Nanobody design against a type II toxin-antitoxin system RelE/ParE family toxin from Alphaproteobacteria

Target sequence: MRRLIWSTDAIDDLGAIRSWIAETHPQAASRVATALVDAANSLVAFPNRGRPVRSGVRELTTVRPYVIRYVVLSDEVRIAFIRHTARRPES

Starting nanobody, numbered sequentially along the chain rather than by an antibody scheme: QVQLQESGGGLVQAGGSLRLSCAASGHTRGLTAVGWFRQAPGKEREFVGAINLLLGKTSYADSVKDRFTISRDNAKNTVYLEMNNLKPEDTAVYYCAARSTYSPNDRPAEGYDYWGQGTQVTVSS

This is the structural model for those sequences.
Amino acid sequence: MRRLIWSTDAIDDLGAIRSWIAETHPQAASRVATALVDAANSLVAFPNRGRPVRSGVRELTTVRPYVIRYVVLSDEVRIAFIRHTARRPES
Amino acid sequence: QVQLQESGGGLVQAGGSLRLSCAASGHTRGLTAVGWFRQAPGKEREFVGAINLLLGKTSYADSVKDRFTISRDNAKNTVYLEMNNLKPEDTAVYYCAARSTYSPNDRPAEGYDYWGQGTQVTVSS
């Protein structure tokens, strides 16, 4: 079974997401953070659950509106960052 | 590498309170949990409680629930174990432990990568 490693960037992203939501909806912040952590943890057993982006790099979108970017290595799954999908640049 | 140092142990009368500290240094930003364990003479080390650093949630062994509280001070890289209404059976060496690999189960000692040297807590009647 692979180990699950959260990069410091991903830990920081989770904290920022939690803090931002908690300003107005503290119970929702806890539920969203829990959902993100649970989704990431599922990747230990199901590393191909997310869609491929590049060689060894995948994205999991099961907790809307967030994207979890992760890397599958031989002995670990590494959570690279978490991003809000509505933040992409467009008109 | 992470180094952990416990402090705050000592002798206290039954019904009293103590606060233990676990100061972390080194590569601490990747830690995902800090746990407290204790070992009485002749017994196996047992889980006391933990804080999940990703979610900020705490968990406790049934024997200490409602008497012990775990909190943290991020500015000091320190986790606390506040022990209230202490009993002689709480007498043990208390260890803090930390891990960088995430797991949803904070209880097994085997999940922790870094360990402090321990601090003695003795509760007299």

All structures and binding effects described here are computed predictions, not measurements.

Round 1. The first substitution is L55N, in CDR2 of the nanobody. The variant's predicted grip on the target is far looser than before. In the starting design, L55 lies against the target's helical residues A33, T34 and V37, and its backbone forms a hydrogen bond with target R18. With asparagine, no reliable bound arrangement emerges. Asparagine is close to leucine in size but polar, so the likely cost is the loss of hydrophobic cover over a largely nonpolar patch. The starting design remains the reference, the design on which the next round builds and against which it is compared.

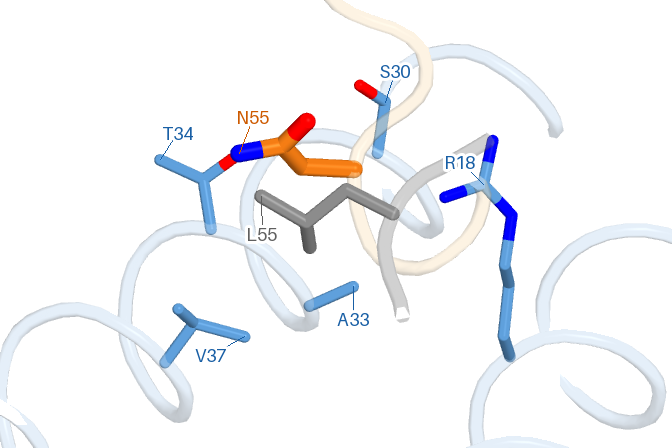
L55N beside target R18, S30, A33, T34 and V37, with the old side chain in gray, the new one in orange and target residues in blue. Only one of the repeated predictions is pictured each time, with dashes for its possible hydrogen bonds; the discussion ignores those that don't recur across predictions.

Round 2. For the L54M variant, also changed in CDR2, the predicted strength of binding shrinks sharply. Binder L54 sits in a hydrophobic cluster with target W6, I11 and V37. Methionine keeps W6, gives up I11 and V37, and reaches L14 and, through a backbone hydrogen bond, R18. The surrounding contacts rearrange too. Binder T32 meets target I11, and the backbone of binder L55 bonds to target S30 in place of R18, which now pairs with binder L53. In CDR3, T101 leaves target R3 and Y102 loses its backbone hydrogen bond to target L4. The longer, unbranched side chain seems to seat the nanobody differently, at the expense of CDR3. L54 stays.

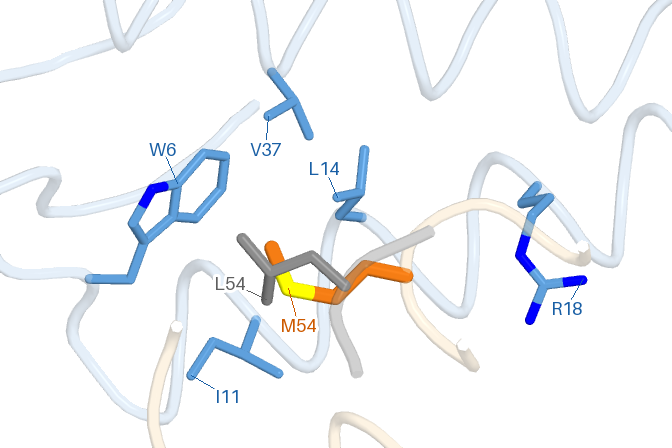
L54M among target W6, I11, L14, R18 and V37.

Round 3. R29S, L55I and Y102A change all three CDR loops at once, and binding to the target is predicted to deteriorate severely. Binder R29 only grazes target T8 and I11, whereas L55 covers the patch around target V37. Binder Y102 contacts target L4, W6, V37 and N41 and forms a backbone-to-backbone hydrogen bond with L4, a strand residue. The variant cannot be placed on the target with confidence. Removing the tyrosine ring is a plausible cause, but its effect cannot be separated from the other two changes. None is kept.

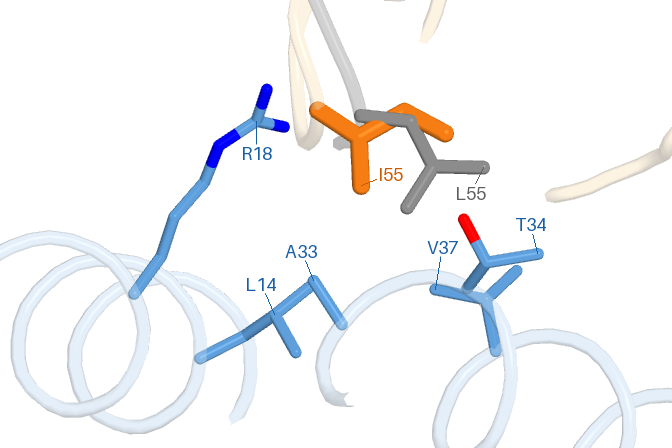
L55I near target L14, R18, A33, T34 and V37, with the variant overlaid on the earlier design's pose.

Round 4. With G56I in CDR2, the modelled grip on the target is tighter than before. Glycine, having no side chain, makes only a marginal contact with target R18, while isoleucine rests against that residue. Arginine has a stretch of nonpolar carbons below its charged tip, which can make a good partner for an aliphatic group. Elsewhere, binder L54 adds target L14 and binder T101 adds target I5, while L55 loses target A33 and binder K57 loses a hydrogen bond to target T34. The added nonpolar contact appears to outweigh these losses. The G56I variant becomes the reference, and in it the backbone hydrogen bond to R18 comes from L54.

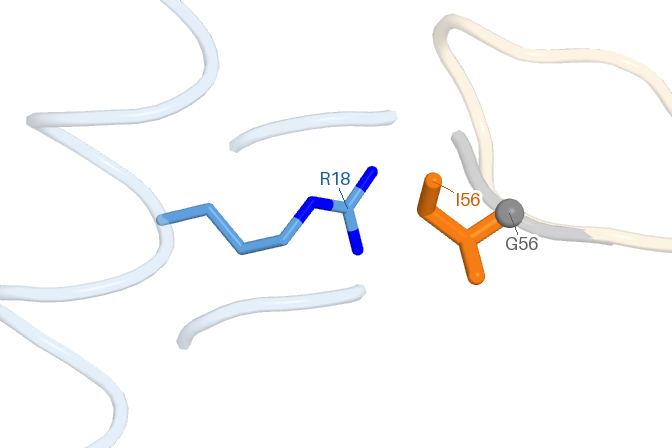
G56I next to target R18.

Round 5. For the variant combining G30V, L55I and K57R, the computed strength of binding shrinks greatly. In CDR1, V30 remains as peripheral to target T8 and I11 as glycine was. I55 meets target T34 and V37 just as leucine does, and R57 forms a hydrogen bond with T34, which lysine only skims. Binder R29 also gains a salt bridge with target D12, but L54 loses its backbone bond to target R18. That loss may matter, though the contacts do not explain so large a drop and no single substitution can be blamed. The reference is unchanged.

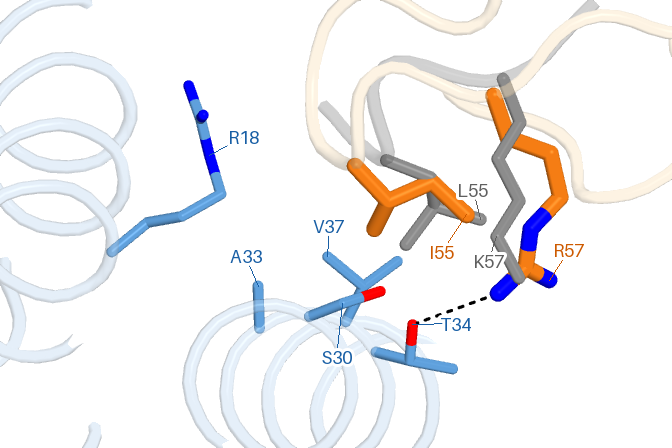
L55I and K57R with target R18, S30, A33, T34 and V37.

Round 6. With R29K, I56Q and Y102D together, binding to the target is expected to deteriorate steeply. No dependable model of the complex results, so only the old contacts are known. R29K keeps the charge at a fringe position, I56Q makes the partner of target R18 polar, and Y102D puts a small acid where an aromatic ring lay against target L4, W6, V37 and N41. Burying a carboxylate on such a surface is usually costly, although this round does not isolate that effect. All three are dropped.

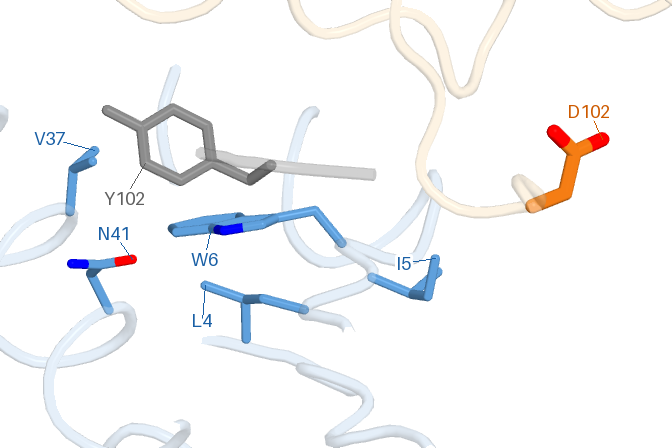
Y102D near target L4, I5, W6, V37 and N41, with the variant superimposed on the earlier design's pose.

Round 7. The substitution is S100Y in CDR3, and the variant's predicted grip on the target is about as tight as before. Serine lies at the edge of target L4 and I5, and tyrosine, for all its size, only brushes L4. Binder T101 loses target I5 and Y102 loses target W6, with no evident penalty. The position seems to have room for a ring but to offer it nothing to lie against. The reference keeps S100.

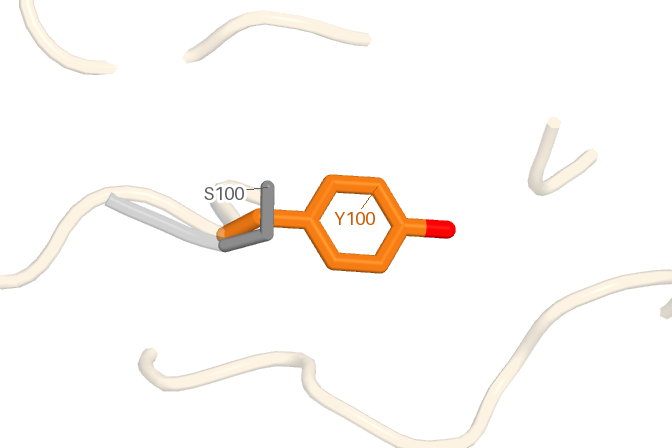
S100Y, with no target residue near enough to be drawn.

Round 8. For the P104L variant, changed further along CDR3, the modelled strength of binding shrinks by a wide margin. Proline and leucine both contact target N41, and binder R29 gains a salt bridge with target D12, so the contacts do not account for the result. One possibility is that proline, whose ring restricts the backbone, holds CDR3 in a shape that presents Y102 to the target. P104 is retained.

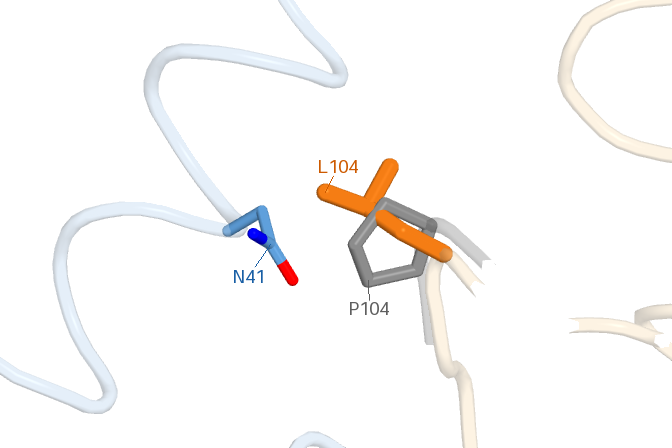
P104L beside target N41.

Round 9. With T32P, L54K and P104A, predicted binding to the target deteriorates drastically. Binder T32 has only a glancing contact with target I11, L54 sits among target W6, I11, L14 and V37, and P104 meets target N41. The variant has no trustworthy bound model. Lysine would bring a charge into the hydrophobic cluster, and adding one proline while removing another could reshape both CDR1 and CDR3. Any of these might contribute, and the reference stands.

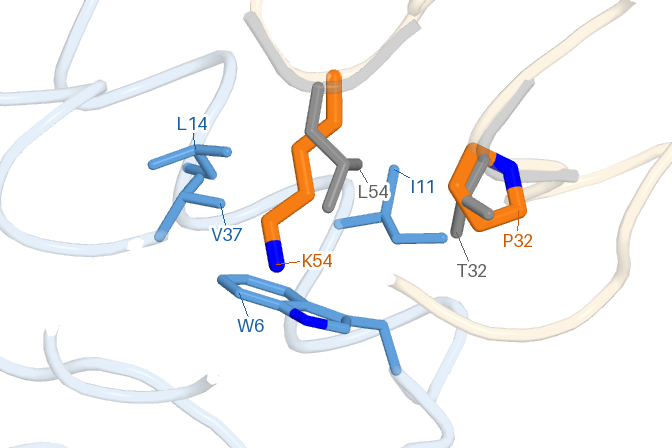
L54K and T32P with target W6, I11, L14 and V37, the variant being overlaid on the earlier design's pose.

Round 10. The variant carrying G30S, S100R and T101S has a computed grip on the target that is tighter than before. Binder S30 stays on the fringe of target T8 and I11. R100 goes beyond the faint contacts of serine, lying along target I5 and donating a hydrogen bond to the backbone of target W6. S101 keeps target R3 but gives up I5, and binder Y102 loses its contact with W6. Arginine suits an exposed strand, since its long stem can cover a nonpolar side chain while its tip reaches a backbone carbonyl. That makes S100R an attractive explanation, but it is not tested alone. All three substitutions join G56I in the new reference.

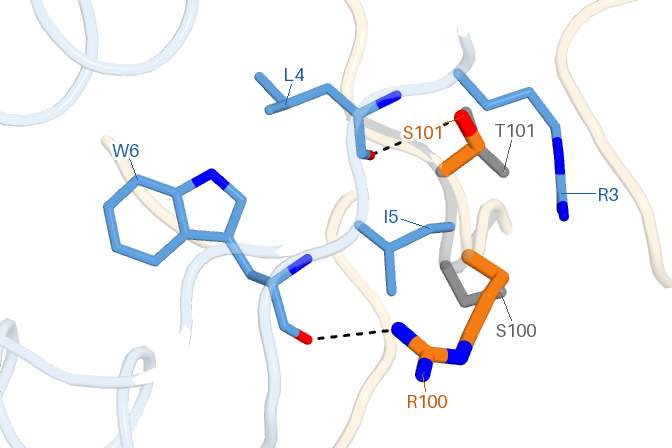
T101S and S100R alongside target R3, L4, I5 and W6.

Round 11. For the Y102I variant, the expected strength of binding shrinks dramatically. In the reference, binder Y102 pairs its backbone with target L4 and spreads its side chain over L4, V37 and N41, linking the strand to the helix. With isoleucine, no convincing placement is found. Because this substitution is made alone, it indicates that hydrophobicity is not enough here. The reach and flat face of the ring are probably needed, which also fits the combinations containing alanine or aspartate. Y102 stays.

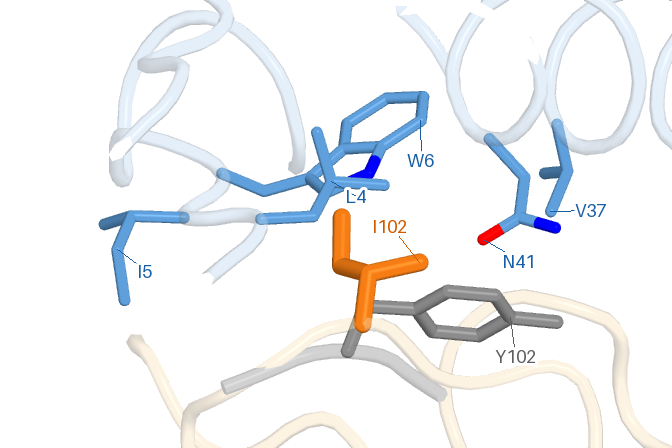
Y102I near target L4, I5, W6, V37 and N41, with the variant set onto the earlier design's pose.

Round 12. With L31K in CDR1, binding to the target is predicted to deteriorate. Leucine and lysine each make only slight contact with target I11, and neighbouring binder S30 even gains a hydrogen bond to the backbone of target W6. The contacts leave the decline unexplained. Leucine may help to support its own loop in a way that a charged side chain cannot. The reference keeps L31.

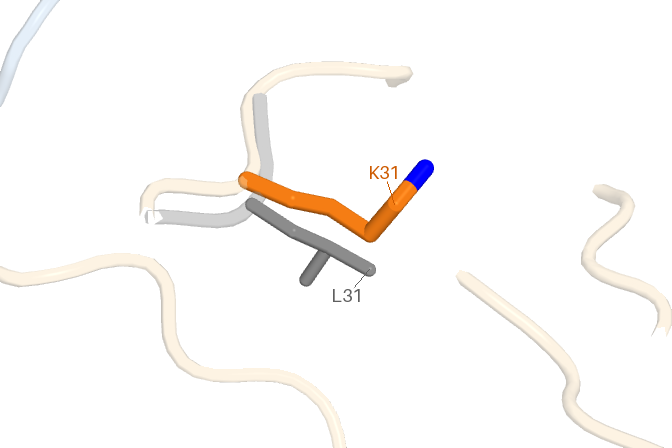
L31K, with no target residue close enough to appear.

Round 13. The L54F variant's modelled grip on the target is much looser than before. Binder L54 fits among target W6, I11, L14 and V37, with its backbone bonded to R18, whereas the phenylalanine variant yields no reliable complex. Methionine and phenylalanine are both hydrophobic, yet each is heavily penalized as a single change. The site therefore appears to select for shape, with the rigid ring probably too bulky for a space that leucine fills. L54 is kept.

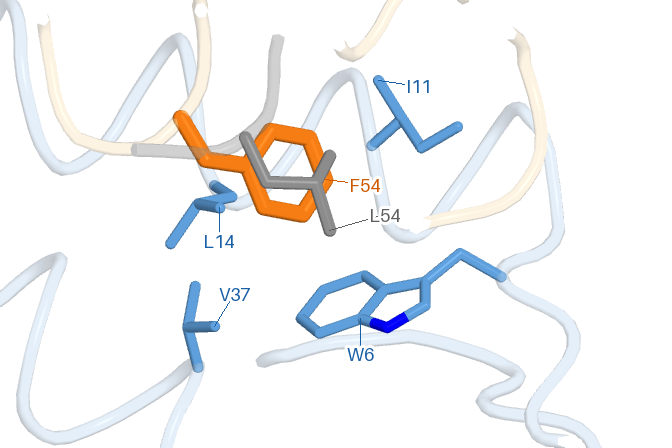
L54F with target W6, I11, L14 and V37.

Round 14. For the L55R variant, the predicted strength of binding shrinks markedly. Arginine forms a salt bridge with target D38 but abandons the contacts that leucine makes with target T34 and V37. An exposed ion pair competes with water and often gains little, so it is probably a poor exchange for nonpolar contact. This agrees with the result for asparagine in round 1, and the reference retains L55.

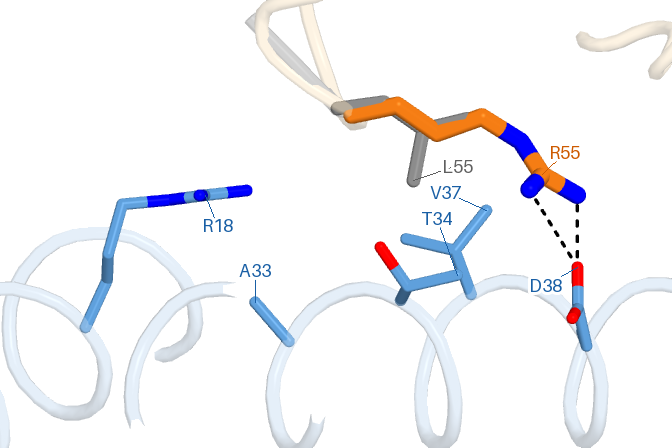
L55R near target R18, A33, T34, V37 and D38.

Round 15. With S30F, L55R and Y102R combined, computed binding to the target deteriorates heavily, and the bound arrangement is too uncertain to interpret. S30F adds bulk at the margin near target T8 and I11. The two arginines replace the binder side chains that cover target T34, V37, L4 and N41. L55R is already damaging alone, so the result says little about the other two substitutions. The reference does not change.

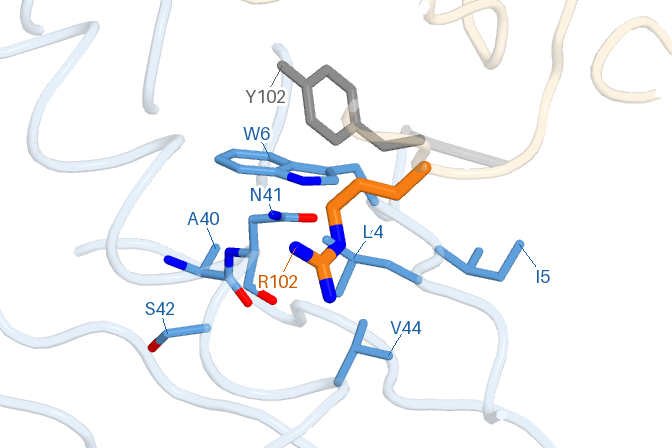
Y102R near target L4, I5, W6, A40, N41, S42 and V44, with the variant overlaid on the earlier design's pose.

Round 16. The variant with L55W, R100M and Y102V has a predicted grip on the target that is far looser than before, and it finds no credible position there. Tryptophan is much larger than the leucine lying on target T34 and V37. Methionine cannot donate arginine's hydrogen bond to the backbone of target W6, and valine is even shorter than the isoleucine tried in place of Y102. The individual costs are unknown, but nonpolar character alone does not seem to preserve the fit. None is carried forward.

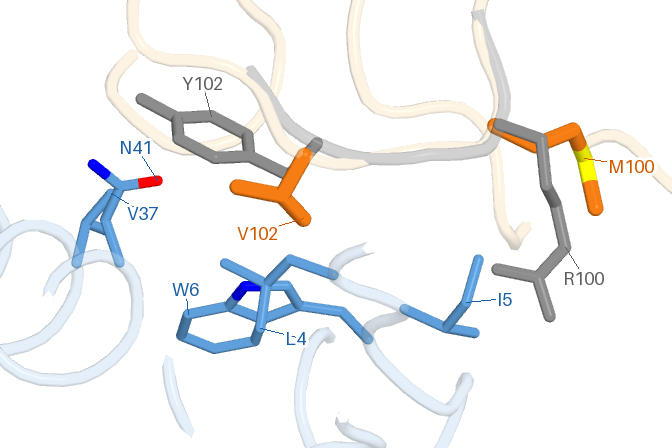
Y102V and R100M with target L4, I5, W6, V37 and N41, the variant being superimposed on the earlier design's pose.

Round 17. For the S101Y variant, the modelled strength of binding persists at about the same level. Binder S101 contacts target R3, and tyrosine keeps that contact while extending to target I5. The added contact brings no clear benefit, which suggests that this CDR3 position tolerates a range of sizes and depends little on its side chain. The reference keeps S101.

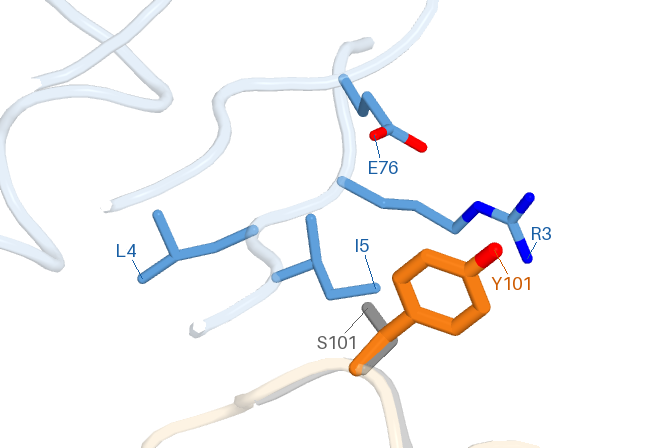
S101Y beside target R3, L4, I5 and E76.

Round 18. With S30D, L54R and S101F, binding to the target is expected to deteriorate profoundly, and no well-defined complex is obtained. Binder S30 is peripheral to target T8 and I11, and phenylalanine at 101, next to target R3, resembles the tyrosine just tolerated. Suspicion therefore falls on L54R, which would put a long, charged side chain among target W6, I11, L14 and V37, although the combination cannot establish this. The reference stays as it is.

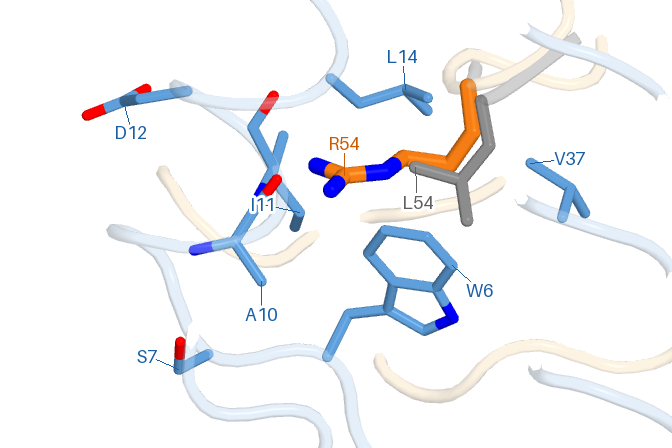
L54R near target W6, S7, A10, I11, D12, L14 and V37, with the variant set onto the earlier design's pose.

The best design overall is the reference from round 10, which carries G30S, G56I, S100R and T101S. It is predicted to bind far better than the starting nanobody, and its interface is modelled with confidence.

Final sequence: QVQLQESGGGLVQAGGSLRLSCAASGHTRSLTAVGWFRQAPGKEREFVGAINLLLIKTSYADSVKDRFTISRDNAKNTVYLEMNNLKPEDTAVYYCAARRSYSPNDRPAEGYDYWGQGTQVTVSS

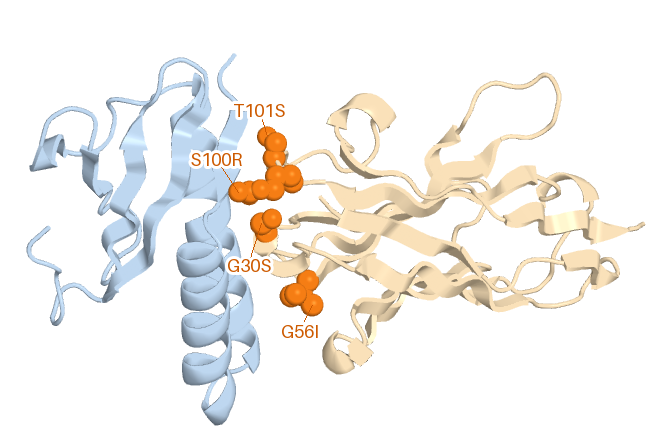
The whole final complex, with the target in pale blue, the nanobody in pale orange and the side chains that differ from the start as orange spheres.

For this target, the predictions favor a closely fitted hydrophobic CDR2 and a CDR3 that follows the target's strand. In CDR2, they favor leucine at 54 for the cluster of target W6, I11, L14 and V37, leucine at 55 over target T34 and V37, and isoleucine rather than glycine at 56, beside target R18. In CDR3, they favor tyrosine at 102, spanning target L4, V37 and N41 with its backbone bonded to L4, and proline at 104 by target N41. Arginine at 100, reaching target I5 and the W6 backbone, belongs to a favored combination, while position 101 accepts small or aromatic side chains.

The predictions disfavor longer or bulkier replacements at binder position 54, polar or charged ones at 55, loss of the ring at 102, leucine at 104 and lysine at 31. They also give no support to adding salt bridges at the rim, since every variant that gains one with target D12 or D38 is predicted to bind much more weakly.